The surface that this nanobody covers on the pyocin activator protein PrtN consists mainly of one face of a helix and a neighbouring loop, where nonpolar side chains lie among polar and charged ones. All structures and binding outcomes described here are computed, not measured.

Target sequence: MKQPTDLPSTAFMLAMRYQSQHIPLADVIKQYMPHLTYDYAHRRATEQSLPFPVFRSDPNSKKSAYLVRVSDLALWLDSVAEQAARDWKNVNE

Starting nanobody sequence: QLQLVESGGGLVQAGGSMRLSCAASRNIDGYAVGWHRQAPGKQRELVAKILKTSTYYADSVKGRFTISRDNTKNTVYLQMNSLKVEDTAVYYCAATSVRYLEDYWGQGTQVTVSS

This is the structural model for those sequences.
């Protein structure tokens, strides 16, 4: 039984924002990694070298979009935030 | 920076099992860590990757290989079961920082699967 006092999870908030449990890679890059060109991000996607898993919307089509599960994106975003907090603490202690 | 050291490679008969270890020089919480392999005359390919509980496996190893991590030991493991001759390769540990997309590579460990 969940306590109502906690803030919603990152995954819940992402699902609400995108109204889906899957987000096109192009939207992920635009929103969360805007310093990358899409061509560079797509190359990393084909190699599975992004910090989160990606998959094609149609596995039978090489032109189909790459998608990211909300749960995987949430884990990555939370990991980034945790690292940033550690870096801040190390500088300000 | 981050240093990665692979261990556990060697010679094994087809159908056998082997576990590779990748020891990191510091905490791996901020990294997506994975295993790549390169067979002679072939391009290097990603085998498996892990960030927290998110995992990825190449189709050629699904159901046979399992990636896991132990943050208390700063170590990532690759459990390889039902090994085939075509799994013969140098296996490299690689890490990508989650904030900066910086890649770090180990020196590699040879896995040889004999028939």
């Amino acid at each position: 039984m969940k306590q109502p006092t906690d803030l919603p999870s990152t995954a819940f908030m992402l699902a609400m924002r995108y109204q889906s449990q899957h987000i096109p890679l192009a939207d992920v890059i635009k929103q969360y990694m805007p310093h990358l060109t899409y061509d560079y991000a797509h190359r990393r996607a084909t190699e599975q070298s992004l910090p989160f898993p990606v998959f094609r919307s149609d596995p039978n089509s090489k032109k189909s979009a790459y998608l990211v599960r909300v749960s995987d994106l949430a884990l990555w975003l939370d990991s980034v935030a945790e690292q940033a907090a550690r870096d801040w603490k190390n500088v300000n202690e | 920076q981050l240093q990665l050291v692979e261990s556990g490679g060697g010679l094994v008969q087809a159908g056998g099992s082997m576990r590779l270890s990748c020891a990191a020089s510091r905490n791996i919480d901020g990294y997506a860590v994975g295993w790549h392999r390169q067979a002679p005359g072939k391009q290097r390919e990603l085998v498996a990757k892990i960030l927290k509980t998110s995992t990825y496996y190449a189709d050629s190893v699904k159901g046979r290989f399992t990636i896991s991590r132990d943050n208390t030991k700063n170590t990532v493991y690759l459990q390889m079961n039902s090994l085939k001759v075509e799994d013969t390769a140098v296996y490299y540990c690689a890490a990508t920082s989650v904030r900066y997309l910086e890649d770090y590579w180990g020196q590699g460990t040879q896995v040889t699967v004999s028939s």

Each step makes one replacement in the current lead, which is initially the starting nanobody.

Step 1 makes the replacement Tyr56→Asn in CDR2, where the tyrosine rests against target Gln48. According to the prediction, this makes the binder worse at holding the target. No reliable pose is obtained, but the short amide probably covers less surface than the ring.

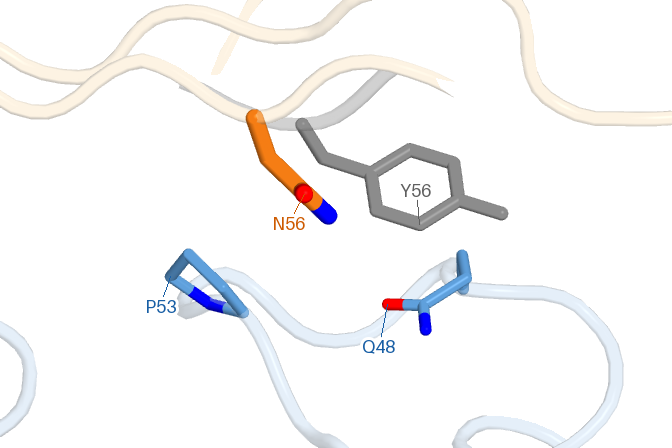
Tyr56→Asn beside target Gln48 and Pro53, with the old side chain in gray, the new one in orange and target residues in blue. Each close-up shows one of several predicted models, with close polar atoms joined by dashes; the text goes by what most predictions agree on, which may be fewer bonds.

Step 2, Lys52→Gly, alters a CDR2 lysine that lies along target Leu75 and Ser79 and forms a salt bridge with Glu82. The variant is predicted to underperform the current lead. Its placement is uncertain, though the lost charge pair and a more flexible backbone could both contribute.

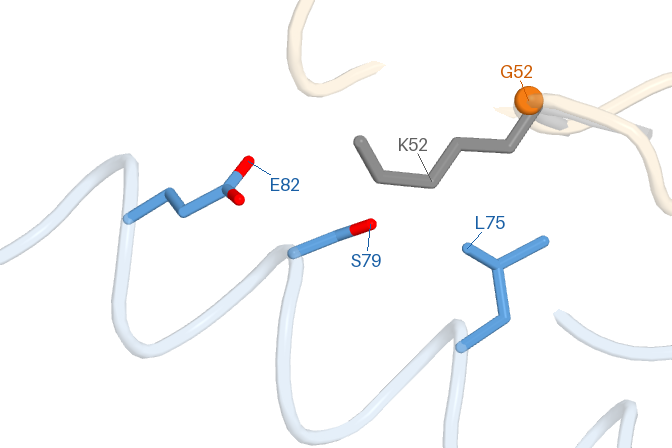
Lys52→Gly with target Leu75, Ser79 and Glu82.

Step 3 introduces Ser54→Asn in CDR2, where the serine hydrogen-bonds to target Asp72. The computed verdict is an impaired binder. No dependable structure is available to explain why this modest polar change is unfavourable in the current lead.

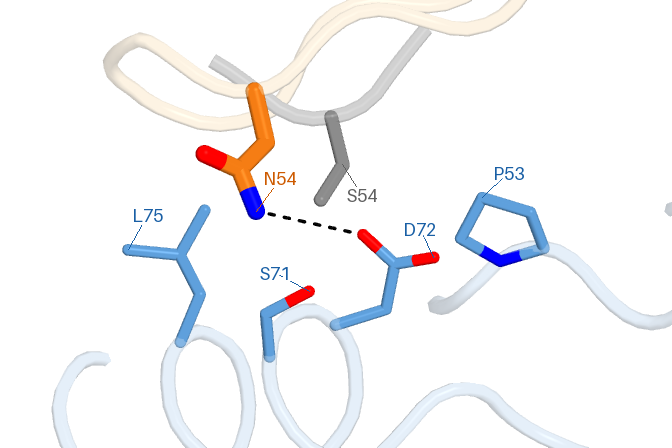
Ser54→Asn with target Pro53, Ser71, Asp72 and Leu75.

Step 4, Asp103→Trp, replaces a CDR3 aspartate that forms a salt bridge with target Arg44. The prediction is a far weaker hold on the target. The new contacts are unresolved, but the indole may be too large for this polar site.

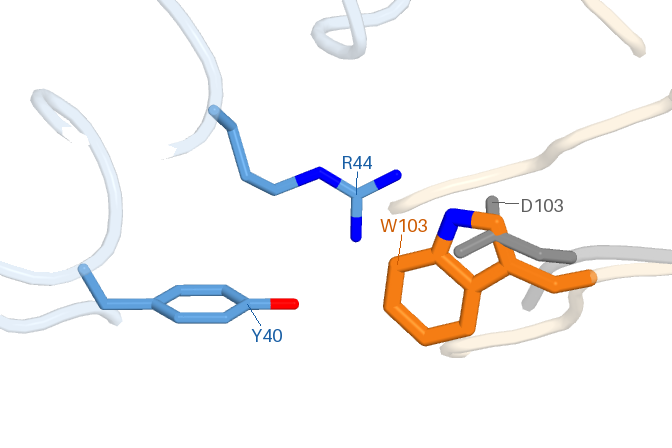
Asp103→Trp, laid onto the earlier design's pose, with target Tyr40 and Arg44.

Step 5 is Arg99→Tyr in CDR3. The arginine runs across target Val80, Gln83 and Ala84 and pairs with Asp87. The variant is expected to fall far behind the current lead. It cannot be placed reliably, and tyrosine presumably cannot stand in for a long, flexible chain ending in a positive charge.

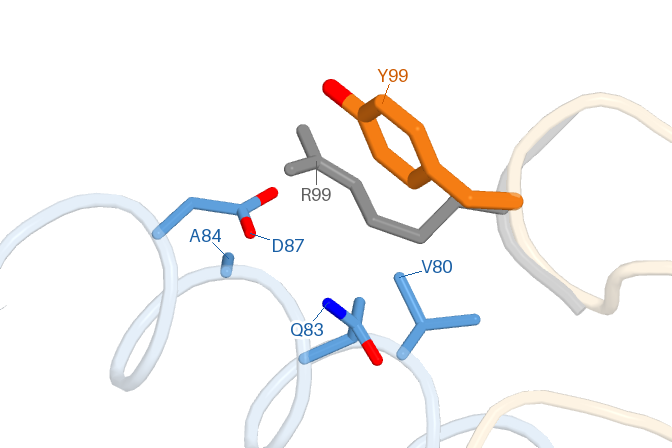
Arg99→Tyr with target Val80, Gln83, Ala84 and Asp87.

Step 6, Tyr56→Trp, returns to the ring that meets target Gln48. According to the prediction, the binder is no better or worse at holding the target. Tryptophan contacts both Gln48 and Pro53, suggesting that either aromatic ring can serve here. The lead keeps tyrosine.

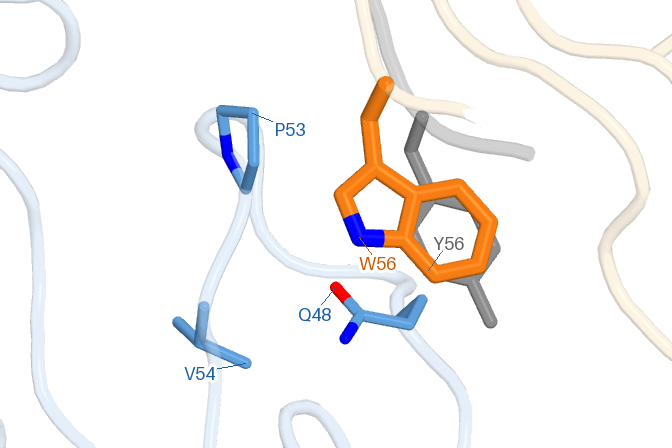
Tyr56→Trp with target Gln48, Pro53 and Val54.

Step 7, Ser54→Tyr, changes the hydrogen-bond partner of target Asp72. This binder is predicted to underperform the current lead by a wide margin. No trustworthy pose emerges, although crowding by the large ring is a plausible cause.

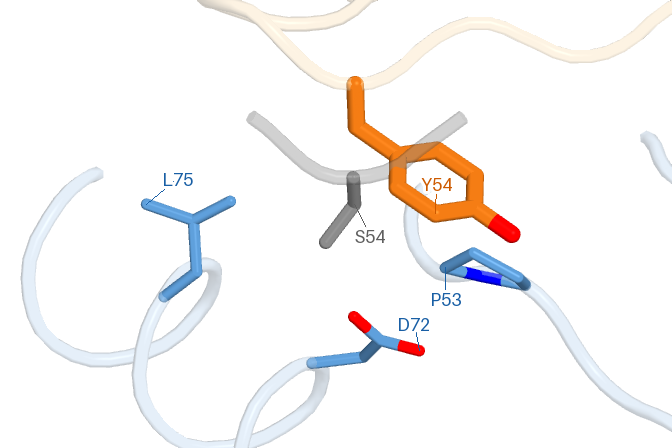
Ser54→Tyr with target Pro53, Asp72 and Leu75.

Step 8, Asp103→Glu, lengthens the acidic side chain paired with target Arg44 by one methylene. The calculation classes the binder as impaired. Its contacts are uncertain, but because the charge is preserved, negative charge alone appears insufficient at this position.

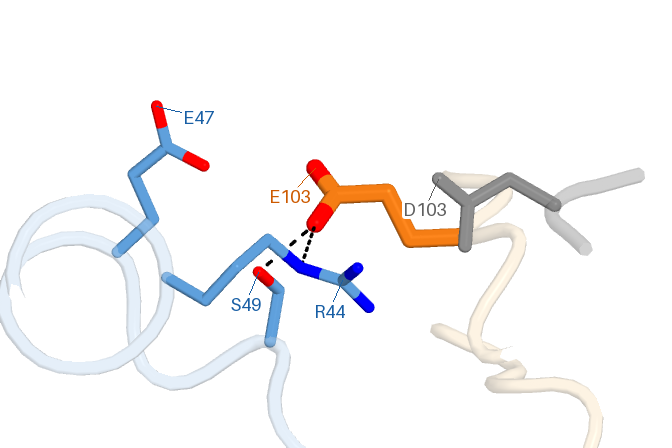
Asp103→Glu with target Arg44, Glu47 and Ser49.

Step 9 is Val98→Tyr in CDR3. The valine sits against target Trp76, Ser79 and Val80, and its backbone hydrogen-bonds to Trp76. The modelled hold on the target becomes much worse. No pose is well supported, but a bulky ring could push the loop off the helix and disturb that bond.

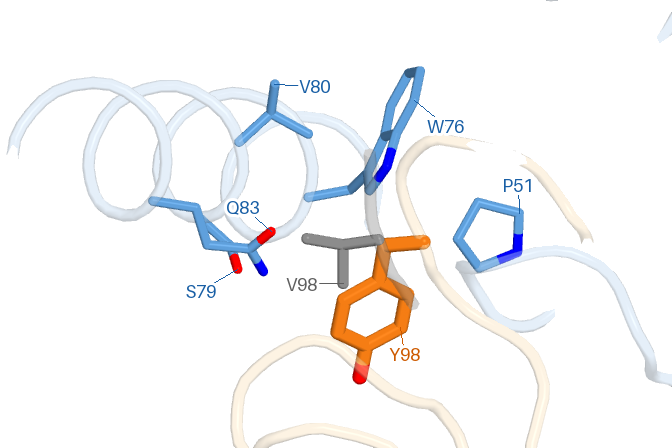
Val98→Tyr with target Pro51, Trp76, Ser79, Val80 and Gln83.

Step 10, Thr96→Tyr, enlarges a CDR3 residue that only grazes target Arg44 and Ser49. In the prediction, the variant trails the current lead by a large margin. Its geometry is unresolved, and the light contact made by threonine may not mean there is room for a ring.

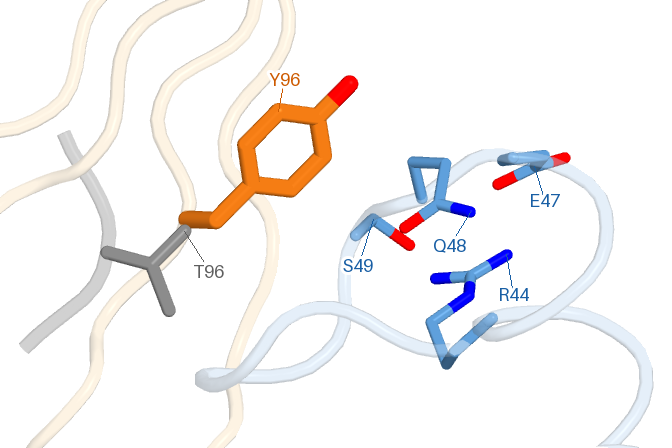
Thr96→Tyr with target Arg44, Glu47, Gln48 and Ser49.

Step 11, Asp103→Tyr, exchanges the salt-bridge partner of target Arg44 for a phenol. The computed verdict is a severely impaired binder. There is no reliable pose, but the parallel with tryptophan suggests that aromatic bulk fits poorly here.

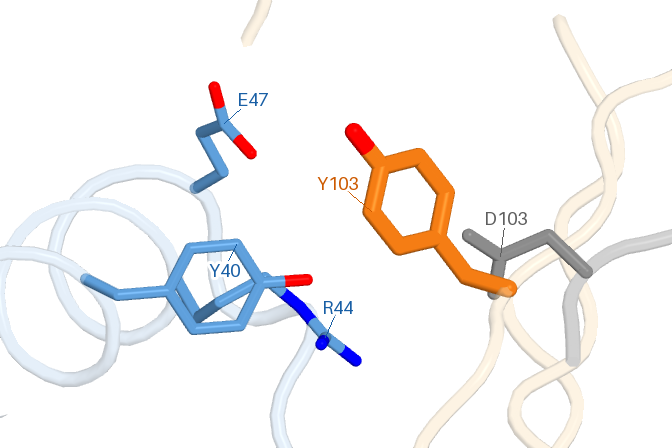
Asp103→Tyr with target Tyr40, Arg44 and Glu47.

Step 12 introduces Gly30→Leu in CDR1, where glycine makes only marginal contact with target Ser79 and Gln83. According to the prediction, the binder becomes better at holding the target. Leucine lies against Ser79, Glu82, Gln83 and Arg86, probably covering the aliphatic parts of these polar helix residues. This appears to outweigh two accompanying changes: binder Lys52 loses its packing with Leu75 and Ser79, and binder Asp29 comes near the like-charged Glu82. The variant becomes the current lead.

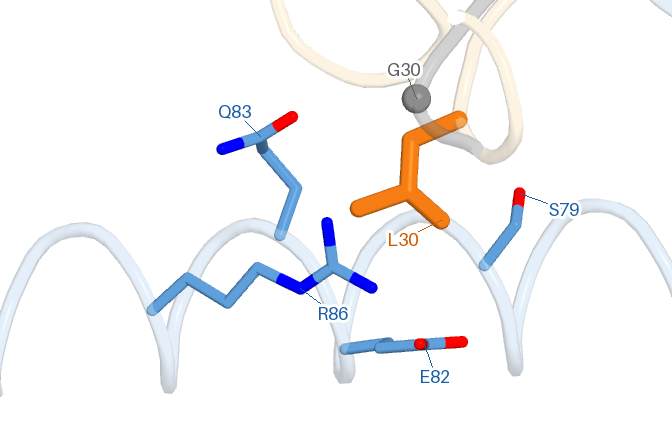
Gly30→Leu with target Ser79, Glu82, Gln83 and Arg86.

Step 13, Tyr56→Lys, replaces a ring that now touches both Gln48 and Pro53 of the target. The variant is predicted to underperform the current lead. Lysine keeps both contacts and adds a hydrogen bond to the backbone of target Val54, so the contacts do not explain the loss. Restraining and partly desolvating a flexible, charged chain may be the cost.

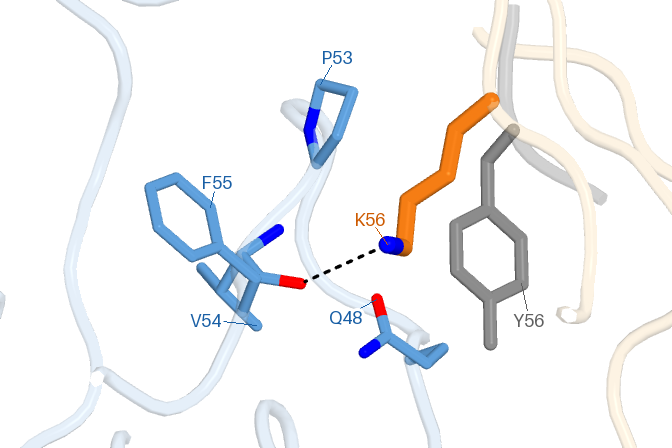
Tyr56→Lys with target Gln48, Pro53, Val54 and Phe55.

Step 14, Asp103→Gln, puts a neutral amide in place of the carboxylate paired with target Arg44. The computed verdict is an improved binder. The salt bridge disappears and glutamine settles against target Ser49. Binder Thr96 gains a hydrogen bond to the Ser49 backbone and contact with Pro51, while binder Lys52 regains Leu75. A neutral side chain of moderate size may let CDR3 seat better on the target loop, although the similarly sized glutamate was tested only without Leu30. Gln103 is carried forward with Leu30.

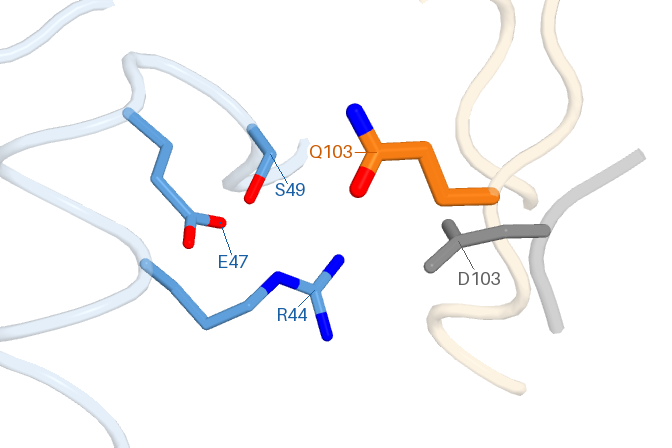
Asp103→Gln with target Arg44, Glu47 and Ser49.

Step 15, Leu30→Asn, alters the side chain covering target Ser79, Glu82, Gln83 and Arg86. The predicted hold on the target is far worse. No dependable pose results, but since asparagine is not much smaller than leucine, nonpolar character probably matters here.

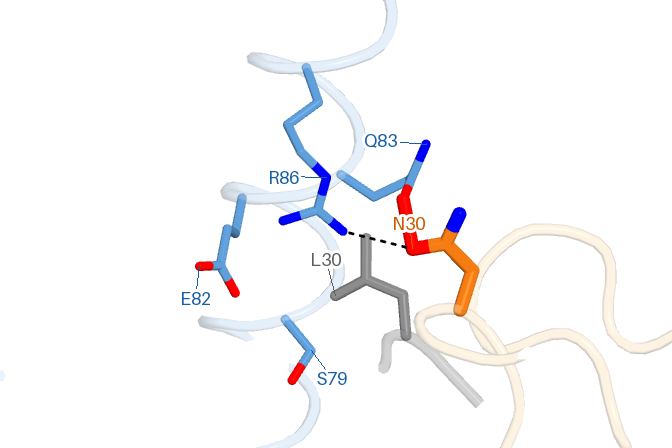
Leu30→Asn with target Ser79, Glu82, Gln83 and Arg86.

Step 16 is Asn27→Asp in CDR1, where the asparagine just brushes target Arg86. The variant roughly matches the current lead in predicted binding. Aspartate forms a salt bridge with Arg86, whose benefit may be offset by the cost of drawing both charges away from water. The lead retains Asn27.

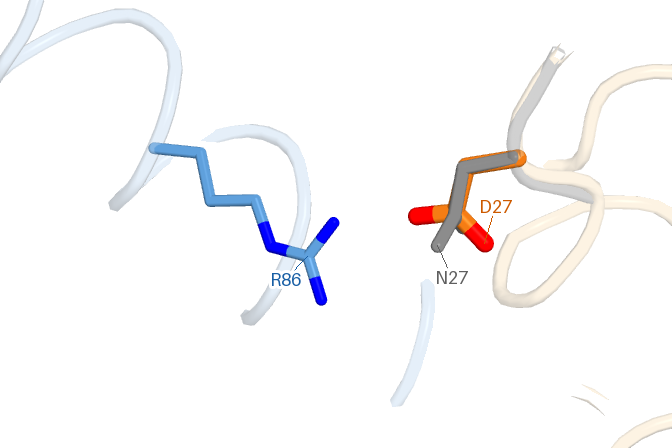
Asn27→Asp with target Arg86.

Step 17 makes Ser54→Asn in the lead carrying Leu30 and Gln103, where the serine hydrogen-bonds to target Asp72 and touches Leu75. The calculation rates the binder as improved. Asparagine keeps both interactions and adds a hydrogen bond to the backbone of target Ser71. The same replacement was unfavourable in step 3, so the intervening changes may have positioned CDR2 to accommodate the amide. Asn54 is kept.

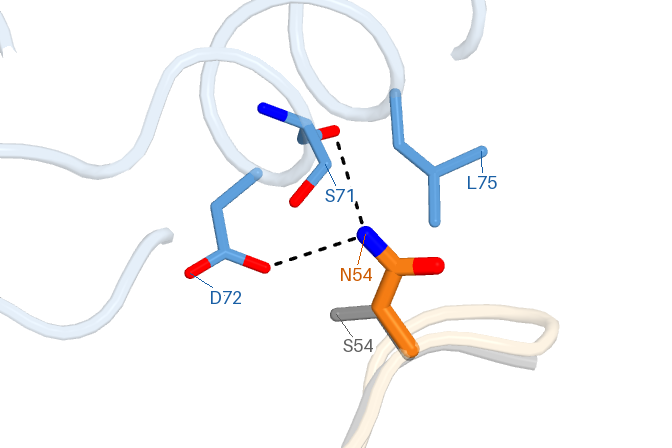
Ser54→Asn with target Ser71, Asp72 and Leu75.

The best design overall combines Gly30→Leu, Ser54→Asn and Asp103→Gln, and is predicted to bind far better than the starting nanobody.

Final sequence: QLQLVESGGGLVQAGGSMRLSCAASRNIDLYAVGWHRQAPGKQRELVAKILKTNTYYADSVKGRFTISRDNTKNTVYLQMNSLKVEDTAVYYCAATSVRYLEQYWGQGTQVTVSS

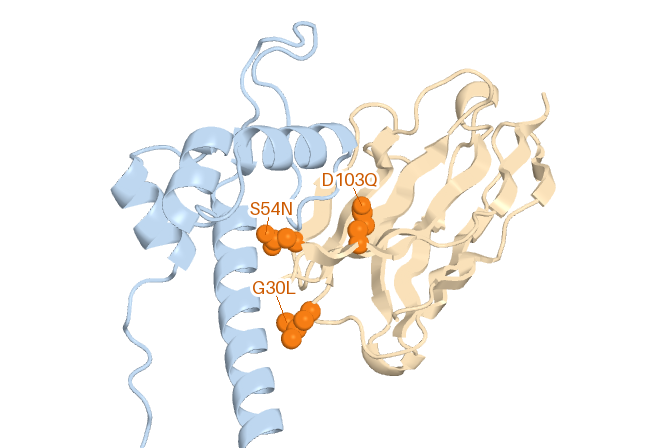
The final complex, with the target in pale blue, the binder in pale orange and the side chains that differ from the start as orange spheres.

Along the PrtN helix, the predictions favour a nonpolar leucine at binder position 30, a compact valine at 98 against target Trp76, and long basic side chains at 52 and 99 that reach target Glu82 and Asp87, respectively. Position 54 suits a small hydrogen-bonding residue beside target Asp72, with asparagine preferred only in the design already containing Leu30 and Gln103.

Along the target loop, they favour an aromatic ring at binder position 56 near Pro53, with threonine at 96 and neutral glutamine at 103 beside Ser49. Binder Lys49 and Leu101 also engage this loop in the models, although neither was varied. The predictions argue against aromatic bulk at 54, 96, 98 and 103, against removing the basic side chains at 52 and 99, and against asparagine at 30 or 56. An added salt bridge or hydrogen bond does not by itself ensure better predicted binding, and a rejected replacement can merit another test once other parts of the interface have changed.